# Shaping a nanobody loop against an AlpA family protein

The target was an AlpA family phage regulatory protein from Halieaceae, possibly a single domain of it. The site of interest was a proline-rich loop and a neighbouring helix, a surface that mixed exposed backbone, ring-shaped side chains and acidic groups.

Target sequence: MKNIQNSHASPGKSSELPAFISIKQLQAMLGGKSRSTINRWRNDGHLPPPIQIGANTVVWPLEEILQWRDSLIHGGA

Starting nanobody: QVQLQESGGGLVQAGGSLRLSCAASGHTSRIRAMGWFRQAPGKEREFVGAIRWRDGSTSYADSVKDRFTISRDNAKNTVYLEMNNLKPEDTAVYYCAASRLIYKYLLRERFYNYWGQGTQVTVSS

Here is the predicted structure of the unmutated complex.
Amino acid sequence: MKNIQNSHASPGKSSELPAFISIKQLQAMLGGKSRSTINRWRNDGHLPPPIQIGANTVVWPLEEILQWRDSLIHGGA
Amino acid sequence: QVQLQESGGGLVQAGGSLRLSCAASGHTSRIRAMGWFRQAPGKEREFVGAIRWRDGSTSYADSVKDRFTISRDNAKNTVYLEMNNLKPEDTAVYYCAASRLIYKYLLRERFYNYWGQGTQVTVSS
């Protein structure tokens, strides 16, 4: 693991969450769901669509993922 | 292939009402929601409102929330946008759109897979 040095951080405040998250970050948010599960959800319309930022690289807007996660609490009841 | 056709646009005086329709045809079994967007001259297209197929729930942009109503006719694969108390700023091309997403907050164009050609609504003062 690379060592990350905080040269300057504001005391008592956390950093804002990133505007976009990777598939690895999405897997972590969902309790370690597999890439195949995430891709199945993409294809079936269960997950908001990602943004393609490279040939094989997609990201998701964090706000859309948070709203989607919230909708699971209420939509499936 | 899904085709969407809007109708009901036209010229109306401020304070008046207009009802838009959007008929969906083709392979409609994958449609999970339908929505309305509008584009005024020189502006980006913006969300107006949406209705979800599963539970009939609706959502609206704040600017139209108390004046516009979306409803559907499941027997005809048709959604309606009932616009009341129209204002000159409601002048725009109105687009019907359909989504395959099972998602509550369908506020963005990129969530919609199919689009109609648009119908003009002009509100005169």

Residues are numbered sequentially along each chain, without an antibody numbering scheme. All structures and outcomes here were computed, and none was checked by experiment.

A script chose the mutations, and each candidate was built on and compared with the template, meaning the best design up to that point. The starting nanobody had no reliably modelled position on the target.

## The binder's CDR3 loop

The first candidate changed I to R at position 102, in the nanobody's CDR3 loop, and was predicted to bind about as tightly as the template. A branched hydrocarbon became a long, positive side chain, but neither version docked convincingly. The template stayed.

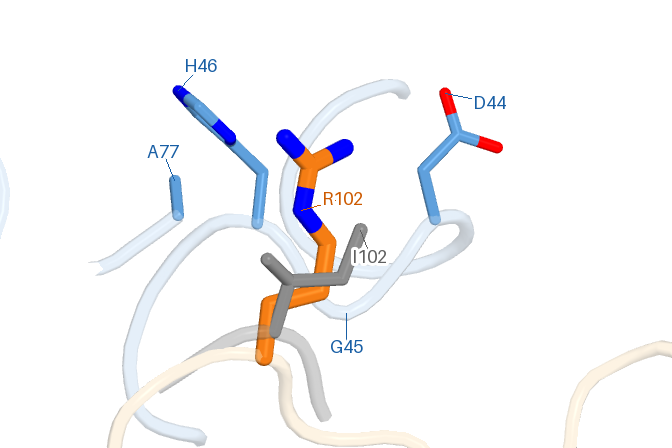
I to R at position 102 with target D44, G45 and H46, showing the old side chain in gray, the new one in orange and the target in blue. Each close-up shows one of several predicted models, with close polar atoms joined by dashes; the text goes by what most predictions agree on, which may be fewer bonds.

When we introduced L to N at position 101 and R to S at position 110, we saw looser predicted binding. The pair gave up a hydrophobic side chain and a positive charge. With no dependable pose, the loss could not be traced to a contact.

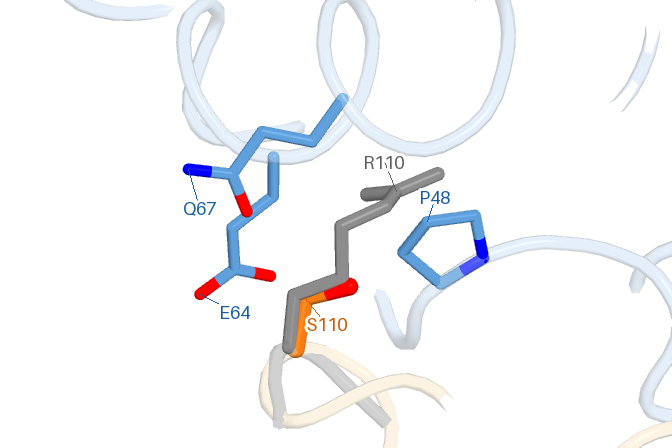
R to S at position 110 with target P48, E64 and Q67, the old binder overlaid on the new pose.

Relative to the template, Y to S at position 105 with R to N at position 110 made the modelled interaction weaker. Two large side chains became smaller polar ones, and the nanobody's placement remained uncertain.

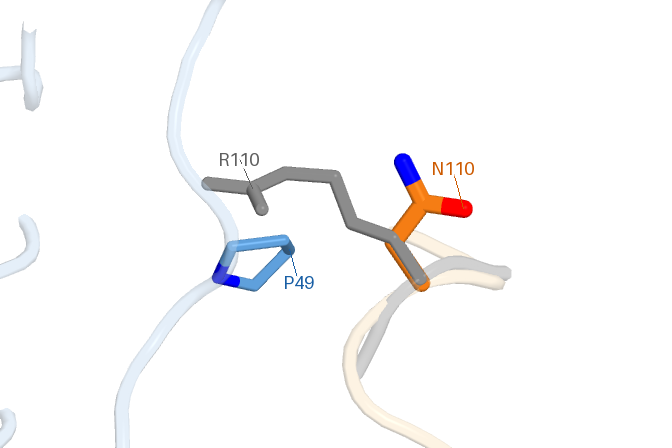
R to N at position 110 with target P49, the old binder overlaid on the new pose.

The candidate with K to D at position 104 and R to N at position 108 was predicted to bind less tightly. It removed two positive charges and added a negative one. That might have suited an acidic site poorly, though no trustworthy structure supported the idea.

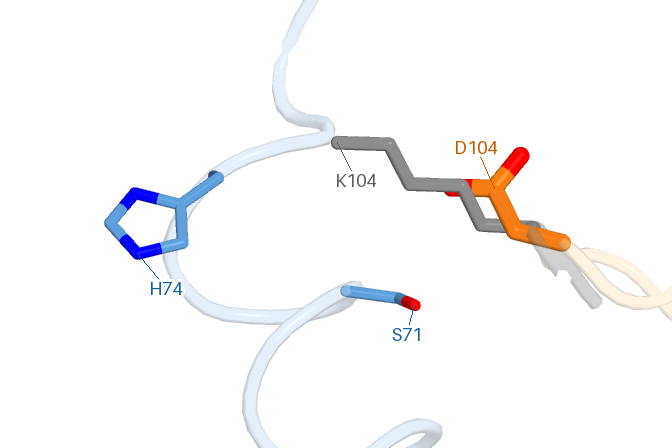
K to D at position 104 with target S71 and H74.

With Y to V at position 103 and R to Y at position 110, computed binding loosened. The loop lost an aromatic ring in one place and gained one in another, without settling onto the target.

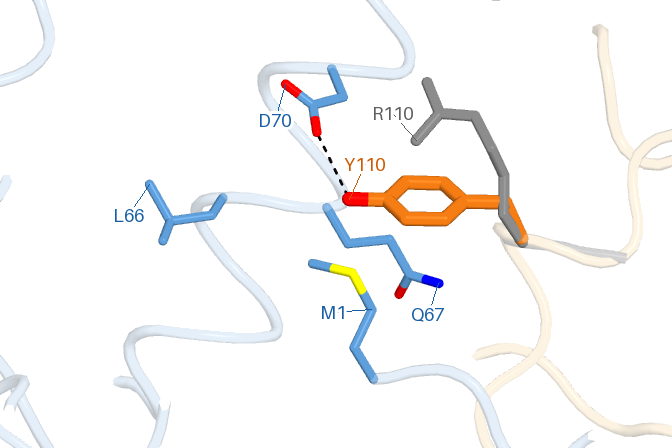
R to Y at position 110 with target L66, Q67 and D70, the old binder overlaid on the new pose.

Changing R to G at position 100 and Y to R at position 103 weakened the predicted interaction. Glycine can make a loop more flexible, and arginine put a charge where a ring had been. The pose was too uncertain to say which mattered.

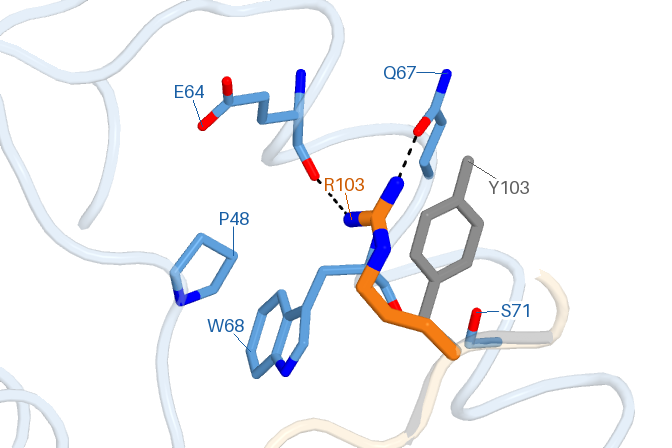
Y to R at position 103 with target P48, E64 and W68, the old binder overlaid on the new pose.

The candidate carrying R to W at position 100 and R to N at position 110 was expected to bind less tightly than the template. It traded two positive charges for a bulky ring and a short amide, and offered no reliable contacts to interpret.

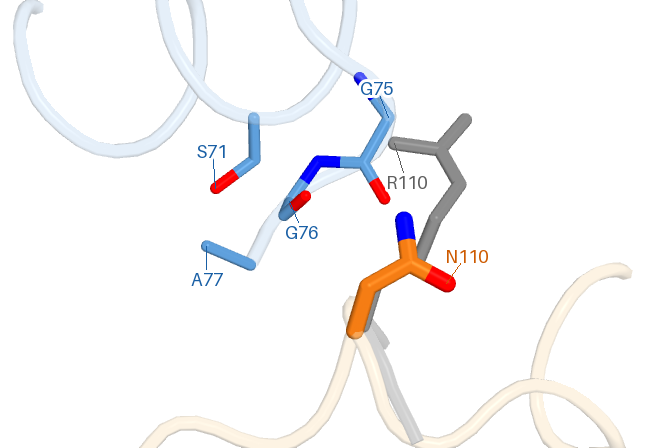
R to N at position 110 with target S71, G75 and G76, the old binder overlaid on the new pose.

## The patch around target P48 and W68

When we introduced Y to F at position 103 and R to D at position 108, predicted binding was looser. One mutation removed just a hydroxyl while the other reversed a charge, and their effects could not be separated. The starting design remained the template.

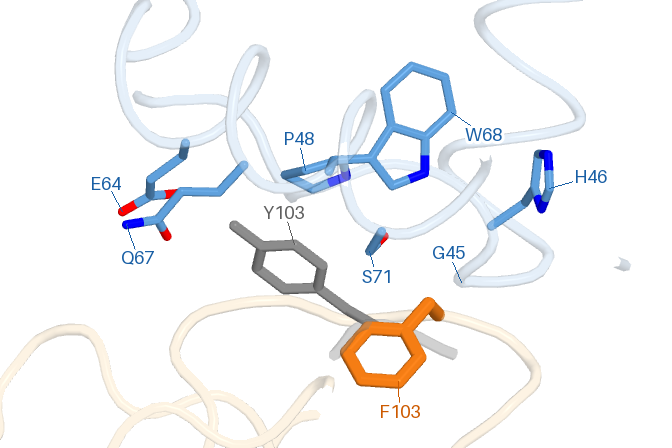
Y to F at position 103 with target H46, P48 and W68.

Relative to the template, Y to M at position 103 made the predicted interaction stronger. The nanobody now docked in a credible way, with M103 resting against target L47, P48 and W68 and forming a backbone-to-backbone hydrogen bond with G45. A flexible, nonpolar side chain plausibly suited this hydrophobic patch better than tyrosine with its polar tip. This candidate became the template.

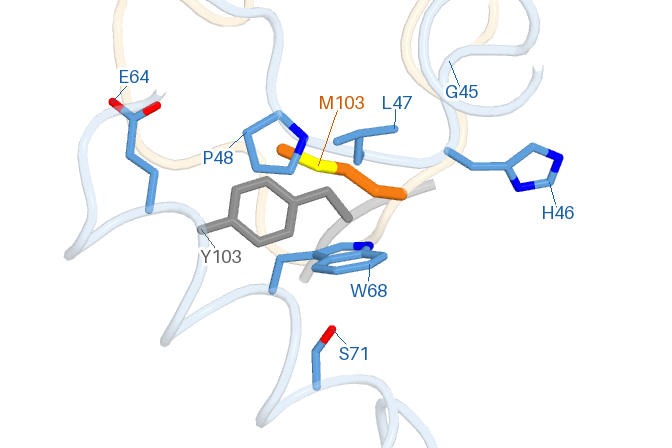
Y to M at position 103 with target G45, L47, P48 and W68.

The candidate with K to Y at position 104 and F to H at position 111 was predicted to bind less tightly. In the template, binder K104 donated a hydrogen bond to the backbone of target G75, while F111 lay against P48, P49 and E64. The candidate had no dependable pose. Losing the lysine's bond or placing a more polar ring beside the prolines could each have contributed.

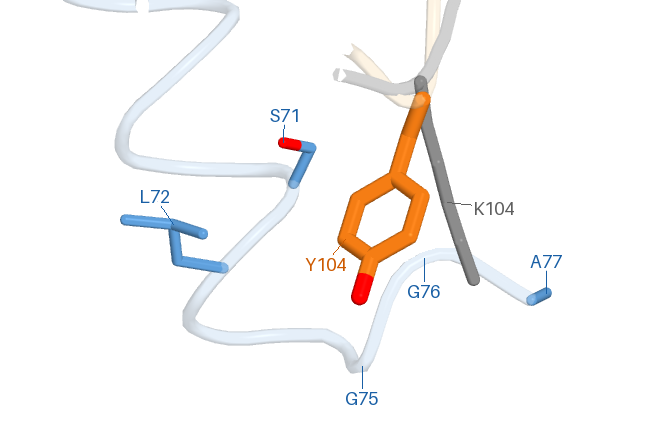
K to Y at position 104 with target S71, L72 and G75, the candidate overlaid on the earlier pose.

## Target P49 and the glutamates E63 and E64

With R to E at position 100 and R to F at position 110, modelled binding was far looser. Binder R100 had only grazed target G45, but R110 had formed a salt bridge with E64, hydrogen-bonded to the backbone of P49, and lain along P49, I51 and P61. Phenylalanine could supply neither polar interaction, which may explain why the docking became uncertain, although the added negative charge could also have hurt.

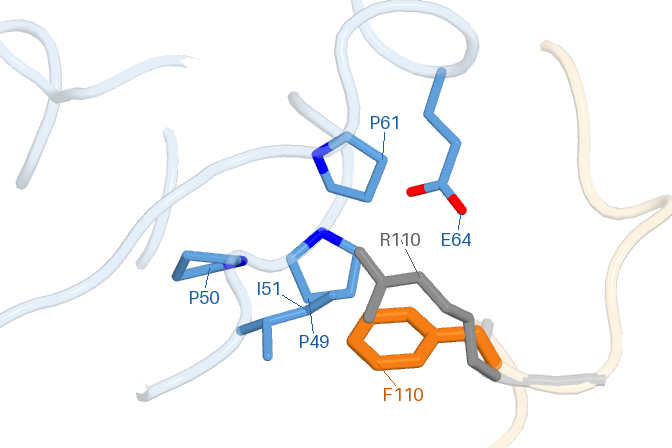
R to F at position 110 with target P49, I51, P61 and E64, the candidate overlaid on the earlier pose.

Against the same template, R to F at position 110 with F to M at position 111 made the computed interaction much weaker. The arginine's polar groups went again, along with the ring that had covered target P48 and P49, and no convincing pose remained. Two large losses sharing the mutation at 110 cast suspicion on it, without isolating it.

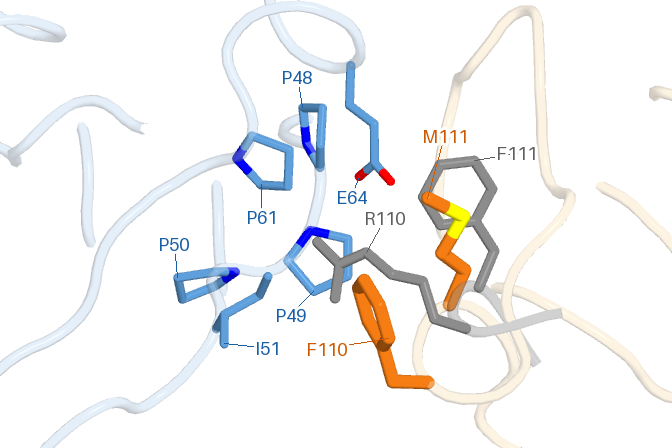
R to F at position 110 and F to M at position 111 with target P48, P49, I51 and E64.

The candidate with R to I at position 108 and F to M at position 111 was predicted to bind far less tightly. Binder R108 had formed salt bridges with target E63 and E64, which isoleucine could not do. Methionine also lacked the flat face that aromatic rings present to prolines. Either change might have accounted for the loss of a clear pose.

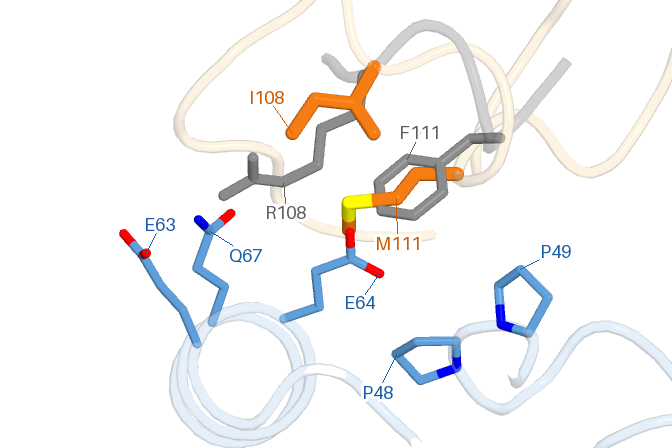
R to I at position 108 and F to M at position 111 with target P48, P49, E63 and E64.

When we introduced M to F at position 103 and R to G at position 108, predicted binding dropped sharply. A rigid ring replaced the methionine on target L47, P48 and W68, while glycine left no side chain to meet E63 and E64. The candidate could not be placed reliably, and the M103 template stayed.

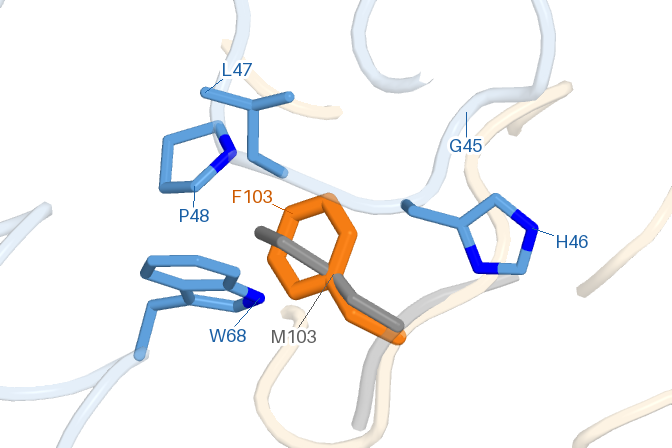
M to F at position 103 with target L47, P48 and W68, the candidate overlaid on the earlier pose.

Relative to the template, M to F at position 103 with R to F at position 108 made the predicted interaction stronger. Binder F103 lost methionine's backbone bond to target G45 but touched H46 as well as L47, P48 and W68. F108 gave up the salt bridges and lay across E63, E64 and Q67. Binder Y105 gained a backbone hydrogen bond to Q67 and L107 leaned on the same residue, while R110 lost some packing against P49.

This candidate differed from the previous one only at 108, so phenylalanine was clearly favored over glycine there. A broad side chain covering the helix could apparently do the job without a positive charge. Both mutations entered the template.

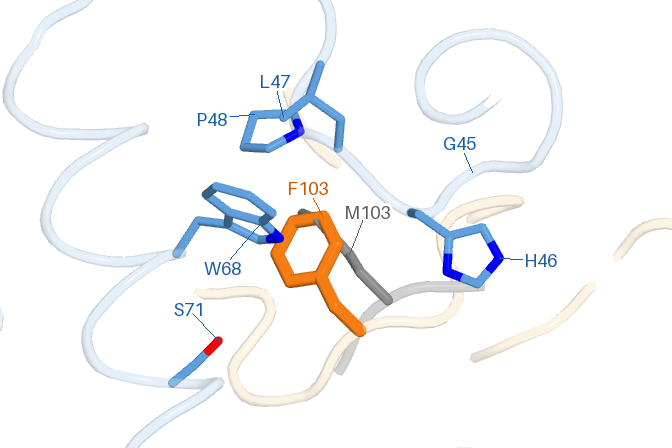
M to F at position 103 with target H46, L47, P48 and W68.

## The edges of the site at G45 and Q67

The candidate with I to R at position 102 and F to W at position 111 was predicted to bind more tightly. Binder R102 kept isoleucine's backbone bond to target G45 and its contact with H46, adding packing on G45 and a hydrogen bond to the backbone of D44. W111 still covered P48, P49 and E64, but also reached Q67 and hydrogen-bonded to E64, something phenylalanine's ring could not do. Binder L101 gained contact with P49.

Both mutations were carried forward. The arginine had made little difference in the starting design, so the gain may have come from tryptophan, or from arginine in a better-seated loop.

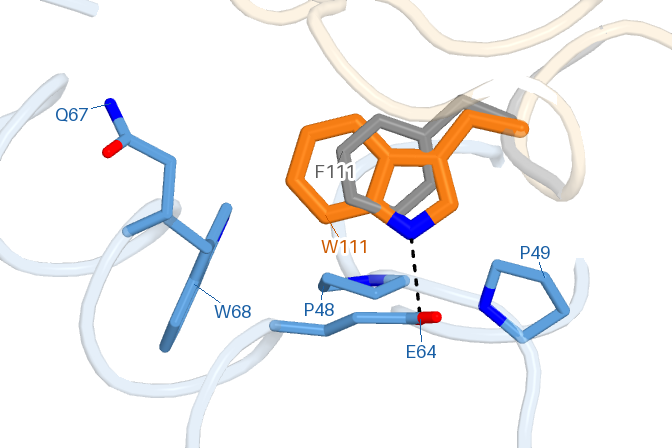
F to W at position 111 with target P48, P49, E64 and Q67.

With R to P at position 100 and L to P at position 107, we saw tighter predicted binding. Binder P100 only brushed target G45, as arginine had, and P107 touched Q67 less than leucine did. Binder Y105 shifted its packing from S71 to Q67, R110 gained contact with P61, and W111 lost contact with Q67. These contacts did not readily explain the gain. Proline restricts the backbone, so the pair may have helped hold the loop in shape. This became the template.

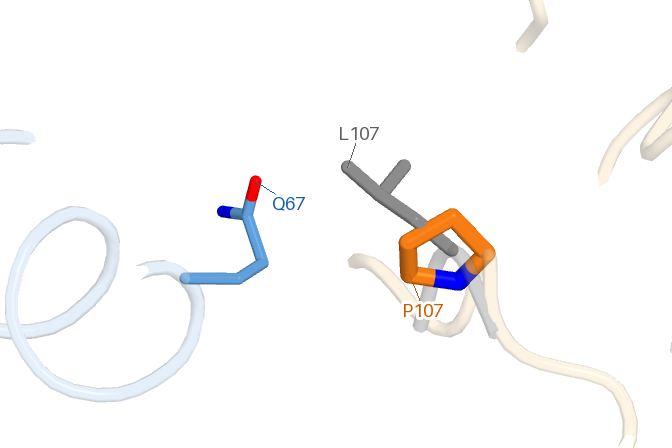
L to P at position 107 with target Q67.

Relative to that template, L to H at position 101 made the modelled interaction weaker. Histidine kept leucine's contacts with target G45 and P49 and added hydrogen bonds to the backbones of G45 and L47, while binder W111 regained Q67. However, neighbouring R102 lost both its backbone bond to G45 and its packing there. The new bonds seemed to come at the expense of a better arrangement next door, and leucine stayed.

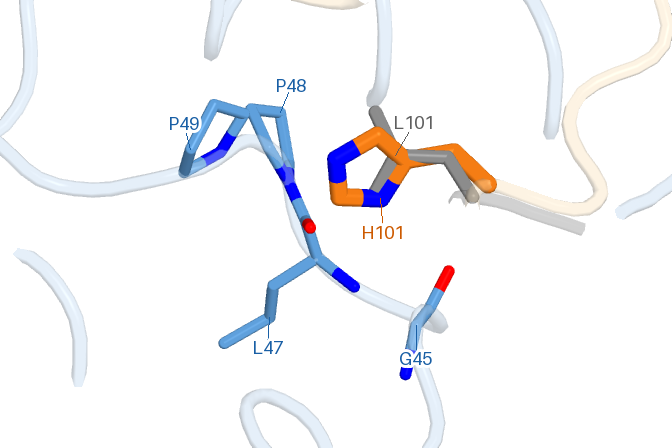
L to H at position 101 with target G45, L47 and P49.

## The assembled interface

The best design overall was the template with both prolines. It differed from the start by P100, R102, F103, P107, F108 and W111, had a confidently modelled interface, and was predicted to bind far better.

Final nanobody: QVQLQESGGGLVQAGGSLRLSCAASGHTSRIRAMGWFRQAPGKEREFVGAIRWRDGSTSYADSVKDRFTISRDNAKNTVYLEMNNLKPEDTAVYYCAASPLRFKYLPFERWYNYWGQGTQVTVSS

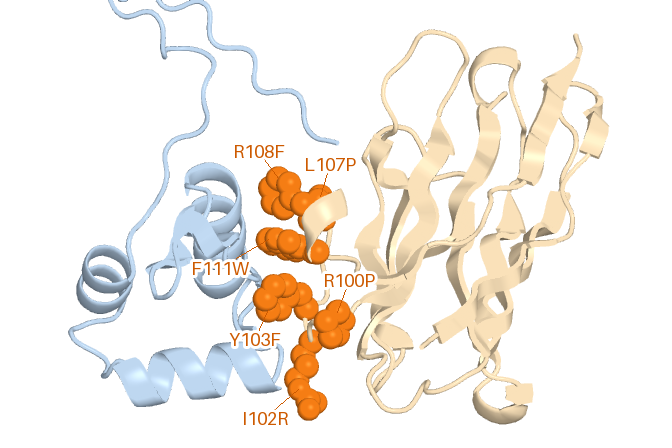
The whole final complex, with the target in pale blue, the binder in pale orange and side chains that differ from the start as orange spheres.

The predictions favored a CDR3 that covered the target's proline-rich loop and adjacent helix with large side chains. Binder position 103 suited a hydrophobic residue, methionine or phenylalanine, against target L47, P48 and W68. An aromatic ring at 111 covered P48 and P49, with tryptophan also bonding to E64. F108 and Y105 lay along the helix near Q67, and prolines at 100 and 107 were favored as a pair.

Polar contacts flanked this core. Binder R110 paired with target E64 and the backbone of P49, while R102 engaged the backbone at D44 and G45, beside a nonpolar L101.

The predictions argued against replacing R110, putting glycine at 108, using methionine or histidine at 111, or adding acidic residues to the loop, though all of that evidence came from paired mutations. They also disfavored histidine at 101, where extra hydrogen bonds came with the loss of a neighbour's hold on the target backbone.